The target was a peptidase inhibitor family I36 protein from Actinoplanes siamensis.

Target sequence: MERQMRFIKKLAAGLAGTGIVAGAVVTSANPALASNETRAGCPSGYVCLYNTTSYDSGILAKWSSSGAHNLSNVYNDHVIYNNQTDNWIFKVCTGYNGAGCGAAYPQDTAWVLNFTPINSVYVGPS

Starting minibinder sequence: DEEIEKLLKKLYQIFKKNGMVFPPGSSVERILKATENSSFWKFIKNSENKKKAKSIIKKLKKLLEK

The predicted pose of the binder on its target:
Amino acid sequence: MERQMRFIKKLAAGLAGTGIVAGAVVTSANPALASNETRAGCPSGYVCLYNTTSYDSGILAKWSSSGAHNLSNVYNDHVIYNNQTDNWIFKVCTGYNGAGCGAAYPQDTAWVLNFTPINSVYVGPS
Amino acid sequence: DEEIEKLLKKLYQIFKKNGMVFPPGSSVERILKATENSSFWKFIKNSENKKKAKSIIKKLKKLLEK
């Protein structure tokens, strides 16, 4: 949580000073590009689930193929980032194999969600 | 600018109440562009929070016009 606030402040300050938008972490100096680049270790075309609520925690799981992807022992809050293209979405589902899915999360968005009741993640076209 | 930073902090707190965080590498401009998508606002169900966020966005856009 605090990392997201610091990140926002740094981006605002960086815009005032350089004219090139930094990447996901303080040390990234790459030009700002569309969701077609790797960001915070998440390749373009992927939905990435991180180990904690921080992008620095590393990726626990990532998916690019259409369909439901079952989870095992994923509890508490995690950040999940939709770095897909082609307007693909993800859903979090309380059952295995895509049973009981909720809202469709659009590309180029990120979310802190409680994964304790979640047993699969659906990825696919909207 | 301190005012822009303050407004972004307020906006983030409203988004966070709905589980929404900024994607990695987001600029102020990228965040504001995302709010132009009507589907974005479906995730902020509380009408007062929606009004507050839109007011903050209006102020941010004005400050960034130079």
């Amino acid at each position: 949580m605090e990392r997201q606030m610091r990140f926002i402040k740094k981006l605002a300050a960086g815009l005032a000073g350089t004219g090139i938008v930094a990447g996901a972490v303080v040390t990234s100096a790459n030009p700002a590009l569309a969701s077609n680049e790797t960001r915070a270790g998440c390749p373009s075309g992927y939905v990435c689930l991180y180990n904690t609520t921080s992008y620095d925690s590393g990726i626990l799981a990532k998916w690019s193929s259409s369909g439901a992807h079952n989870l095992s022992n994923v509890y508490n809050d995690h950040v999940i980032y939709n770095n897909q293209t082609d307007n693909w979405i993800f859903k979090v589902c309380t059952g295995y194999n895509g049973a009981g899915c909720g809202a469709a999360y659009p590309q180029d968005t990120a979310w802190v969600l409680n994964f304790t009741p979640i047993n699969s993640v659906y990825v696919g076209p909207s | 600018d301190e005012e822009i930073e303050k407004l972004l902090k307020k906006l983030y707190q409203i988004f966070k109440k709905n589980g929404m965080v900024f994607p990695p590498g987001s600029s102020v401009e990228r965040i504001l562009k995302a709010t132009e998508n009507s589907s974005f606002w479906k995730f902020i169900k509380n009408s007062e929070n929606k009004k507050k966020a839109k007011s903050i966005i209006k102020k941010l856009k004005k400050l960034l016009e130079k």

All structures and changes in binding described here were predicted by computation, and none was confirmed by measurement.

The first mutant of the binder was V21→N/P24→V/F43→V. V21 had shared a backbone hydrogen bond with target A110 and rested against A110 and W111. P24 had lain against target R39, A40, Y55 and Y81, and F43 against A103, Y105, P106 and W111. The predicted verdict was reduced binding relative to the parent sequence, meaning the best design so far. No reliable pose emerged, and the loss could not be assigned to any one mutation.

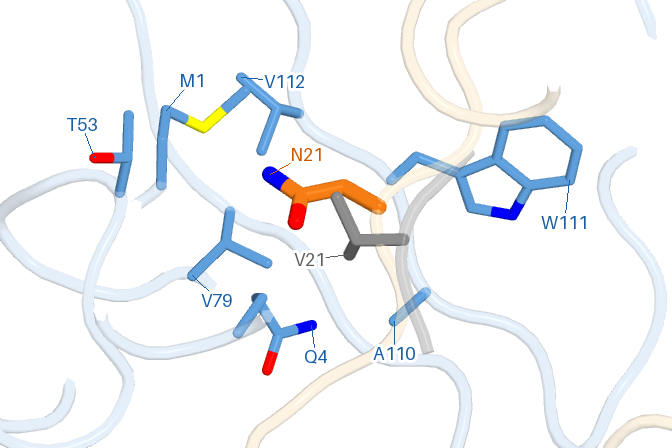
V21→N is laid onto the parent's pose near target A110, W111 and V112, with the old side chain gray, the new one orange and target residues blue. In every panel, a dashed line is a polar contact in that particular model; the description keeps to bonds found in a majority of the models.

In L8→M/M20→L/S38→P, only M20 had held a steady contact, with target W111. The prediction flagged this mutant as probably indistinguishable from the parent sequence, which was retained. L20 still met W111, suggesting that either aliphatic side chain could cover the indole ring. The pose shifted, and among other changes the backbone hydrogen bond to target Y55 passed from binder F22 to V21.

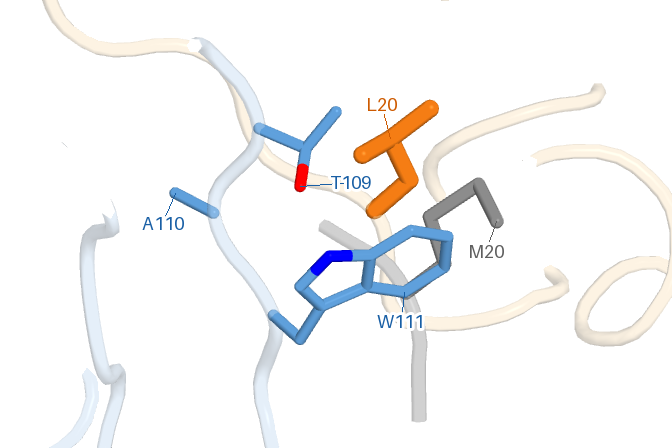
M20→L is shown with target T109, A110 and W111.

G19→W replaced a loop glycine whose backbone had hydrogen-bonded to that of target V112. Owing to this mutation, the modelled complex weakened, and it was not kept. The binder could no longer be placed with confidence. Glycine permits close approach and unusual backbone angles, either of which tryptophan may have prevented.

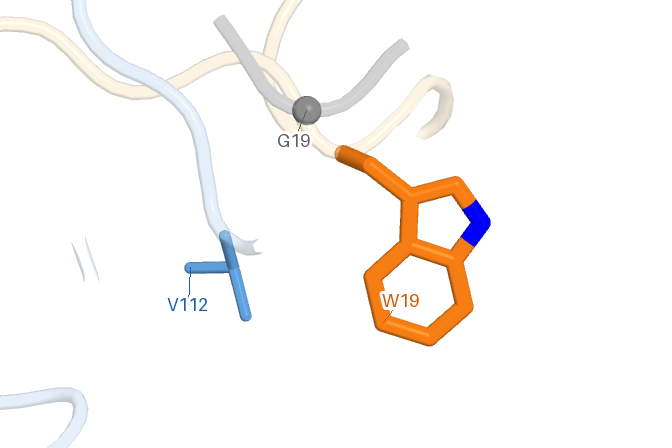
G19→W is shown beside target V112.

E5→N altered a residue in the binder's first helix that had no lasting contact with the target. The computed verdict was essentially unchanged binding, so the parent sequence stood. The pose moved, but N5 also stayed out of the interface, where its charge apparently mattered little.

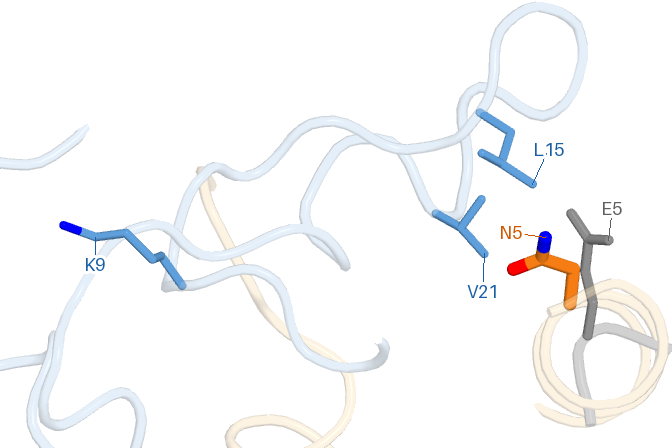
E5→N is shown with target K9, L15 and V21.

L8→A/E29→D shortened side chains in the first and second helices, neither of which had consistently touched the target. The pair was flagged as probably looser than the parent sequence in the prediction and was dropped. No dependable pose was found, and the contacts offered no explanation. Lost internal packing or aspartate's poorer helix propensity might have unsettled the binder itself.

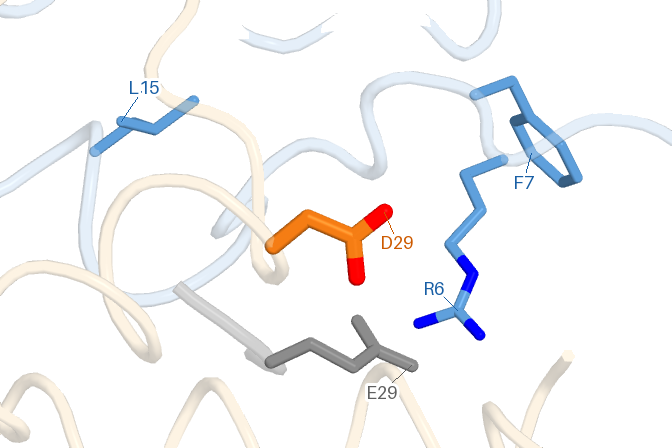
E29→D is shown with target R6, F7 and L15.

P24→Y exchanged the proline that had nestled among target R39, A40, Y55 and Y81. With this mutation the complex was predicted to weaken, and the proline stayed. The mutant had no convincing pose. Tyrosine may have fitted the site poorly, or the loop may have needed proline's backbone restraint.

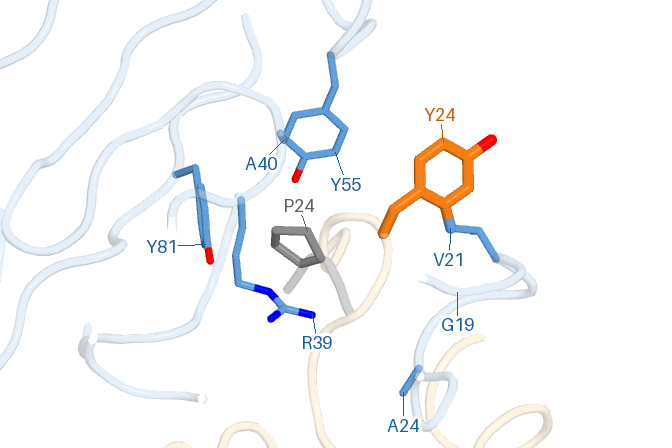
P24→Y is shown with target R39, A40, Y55 and Y81.

Q13→L/P24→V combined a mutation at a noncontacting helix position with another replacement of that proline. The predicted verdict was reduced binding, and the mutant was set aside. Its placement was again uncertain. Valine is small and nonpolar, so excess bulk seemed an incomplete explanation at position 24, although Q13→L could have contributed.

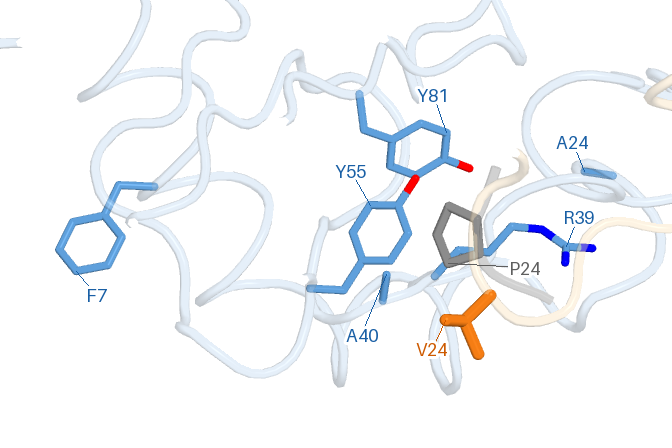
P24→V is shown with target R39, A40, Y55 and Y81.

E5→Q/K9→Q/P24→Q placed glutamine at two helix positions lacking steady contacts and at the same proline site. The calculation flagged it as probably looser, leaving the parent sequence in place. No trustworthy pose resulted. The mutations were not separated, but aromatic, branched and polar replacements of P24 had now all accompanied losses, consistent with a need for the proline ring itself.

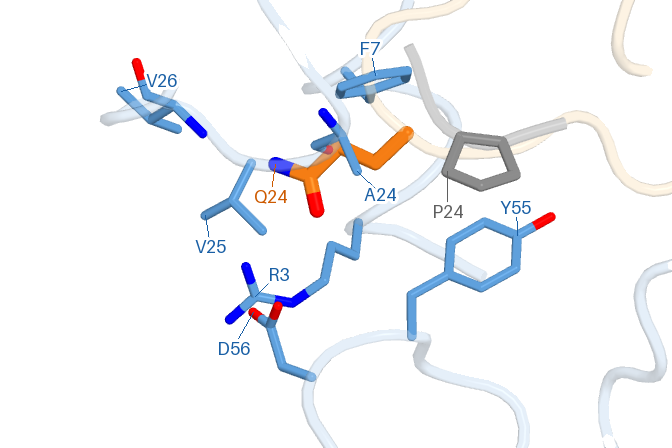
P24→Q is laid onto the parent's pose near target Y55 and D56.

In F22→L/L64→H, F22 had hydrogen-bonded through its backbone to target Y55, while L64 had made no regular contact. Owing to the pair, the modelled complex strengthened, and this became the parent sequence. L22 kept the hydrogen bond, and H64 remained outside the interface. In a shifted pose, binder P23 gained contact with target A110, and binder F40 with T109. This reseating may have helped, though neither mutation could be credited alone.

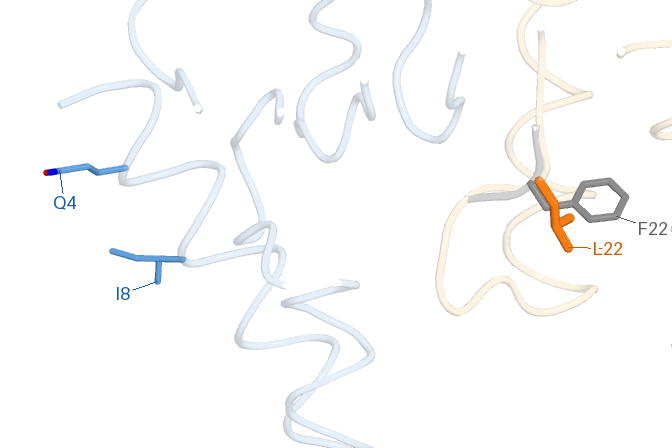
F22→L is shown with target Q4 and I8.

F40→K changed the phenylalanine in the third helix that now leaned on target T109. The computed verdict was reduced binding, and lysine was not adopted. The pose became unreliable, perhaps because a charged group was costly where a nonpolar ring had been sheltered.

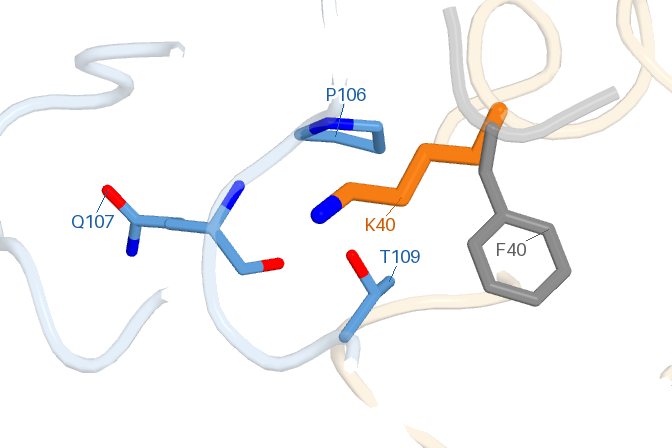
F40→K is laid onto the parent's pose near target P106, Q107 and T109.

F40→L put leucine in place of the same ring beside target T109. The prediction flagged it as probably tighter, and it was carried forward. L40 lay against target P106 and W111 instead, while binder M20 reached T109 and binder N37 reached P106. A smaller side chain that remained hydrophobic apparently let the surfaces fit more closely.

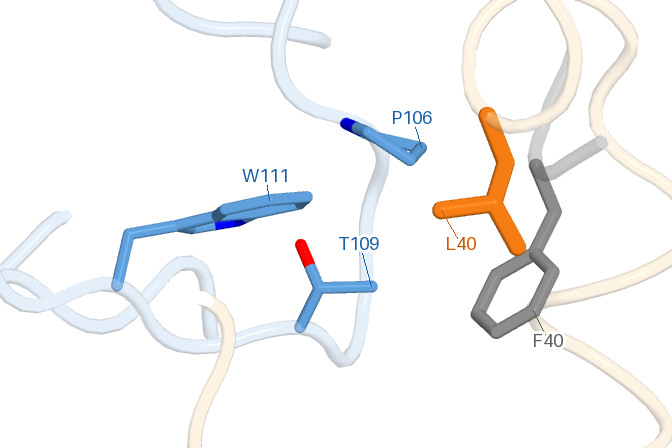
F40→L is shown with target P106, T109 and W111.

S39→N/L40→N replaced a serine touching target A104 and the leucine touching P106 and W111. With both mutations, the modelled complex weakened greatly, and the parent sequence was retained. No credible pose remained. A polar amide at position 40 plausibly suited those nonpolar rings poorly, echoing the lysine result, but S39→N may have shared responsibility.

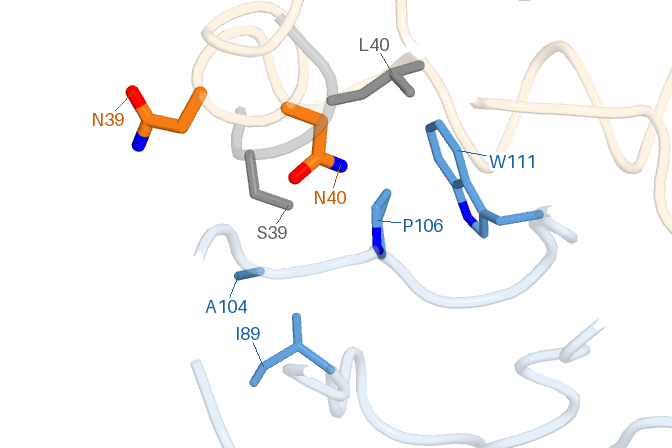
S39→N/L40→N is laid onto the parent's pose near target A104, P106 and W111.

F43→H altered the ring that had been seated against target A103, Y105 and W111. The predicted verdict was greatly improved binding, making this the parent sequence. H43 preserved those contacts and added a hydrogen bond to the backbone of target A104, although binder L40 lost touch with W111. Histidine probably succeeded by combining a flat aromatic face with a polar nitrogen able to satisfy the target backbone.

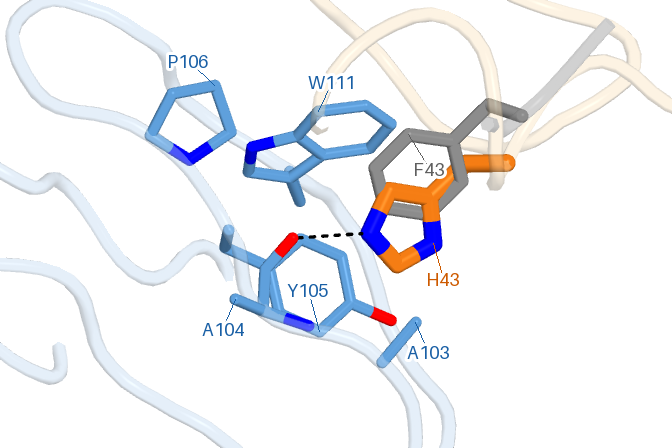
F43→H is shown with target A103, A104, Y105, P106 and W111.

In M20→F/P23→M, M20 had contacted target T109 and W111, and P23 had contacted Y81, T109 and A110. The calculation flagged the pair as probably far looser, and it was discarded. F20 kept the same partners in a shifted pose, while M23 left T109 and added target R39 and Y55. Binder V21 and L40 also gained contact with W111, so the contacts did not explain the loss. Removing the proline may have made the loop more costly to order, though M20→F could not be excluded.

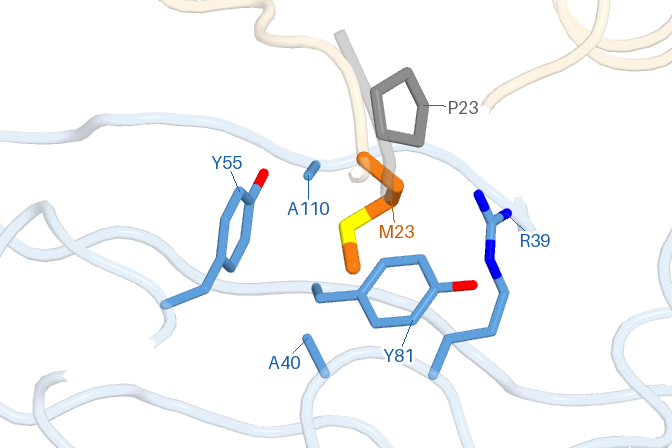
P23→M is shown with target R39, Y55, Y81 and A110, with the old binder laid onto the new pose.

M20→L/S39→D/L63→V changed the methionine against target T109 and W111, the serine against A104, and a leucine with no steady contact. Owing to these mutations together, the complex was predicted to strengthen, and all were kept. L20 held W111 but released T109, D39 touched both A104 and P106, and V63 stayed out of contact. Binder V21 gained target W111, while P23 lost A110. Because M20→L had earlier appeared in a neutral mutant, S39→D was a plausible contributor, particularly as aspartate can stabilize the start of a helix, but its effect was not isolated.

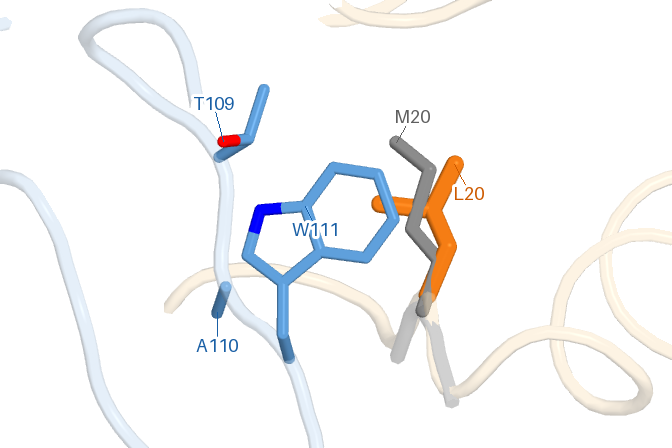
M20→L is shown with target T109, A110 and W111, with the old binder laid onto the new pose.

H43→D replaced the histidine that had lain against target A103, Y105 and W111 and hydrogen-bonded to the A104 backbone. The computed verdict was greatly reduced binding, so histidine stayed. No pose could be assigned with confidence. Aspartate offered no ring and could not donate a hydrogen bond when ionized, suggesting that polarity alone was insufficient here.

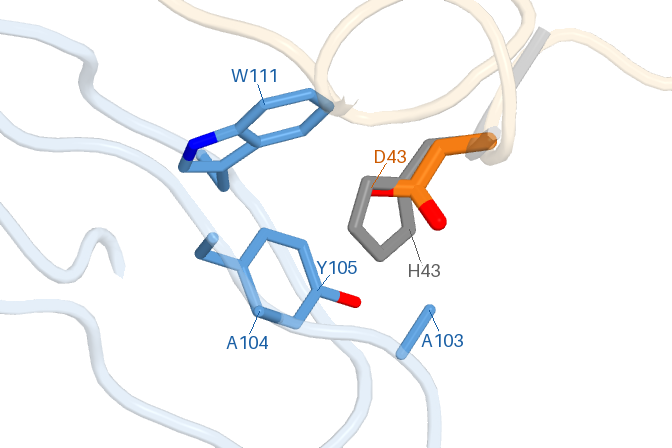
H43→D is laid onto the parent's pose near target A103, A104, Y105 and W111.

The best design carried M20→L/F22→L/S39→D/F40→L/F43→H/L63→V/L64→H. Its interface was modelled with confidence, and it was predicted to bind far better than the starting design.

Final sequence: DEEIEKLLKKLYQIFKKNGLVLPPGSSVERILKATENSDLWKHIKNSENKKKAKSIIKKLKKVHEK

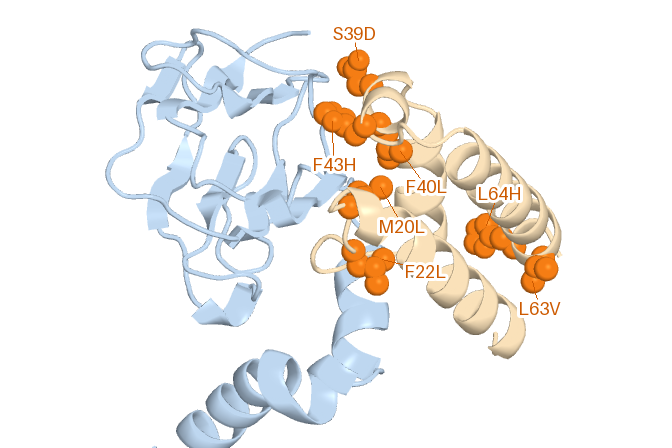
The whole final complex is shown with the target pale blue, the binder pale orange and the side chains that differ from the start as orange spheres.

Overall, the predictions favored a binder loop that paired with the target's strand, with G19 and V21 hydrogen-bonding to the backbone of target V112 and A110, and the L22 backbone to Y55. Glycine suited position 19, aliphatic side chains at 20 and 21 covered target W111, and prolines at 23 and 24 met the surface around Y81. Binder R30 formed a salt bridge with target D108 despite lying near the like-charged R39, but it was never varied.

In the third helix, the predictions favored histidine at 43, packing against target Y105 and W111 while hydrogen-bonding to the A104 backbone. Leucine was preferred at 40, although it had no steady contact in the final model, and aspartate was accommodated at 39 beside target A104 and P106. The changes to avoid were bulk at 19, replacement of P24, lysine at 40 and aspartate at 43. On the weaker evidence of combined mutations, so were loss of P23 and asparagine at 40.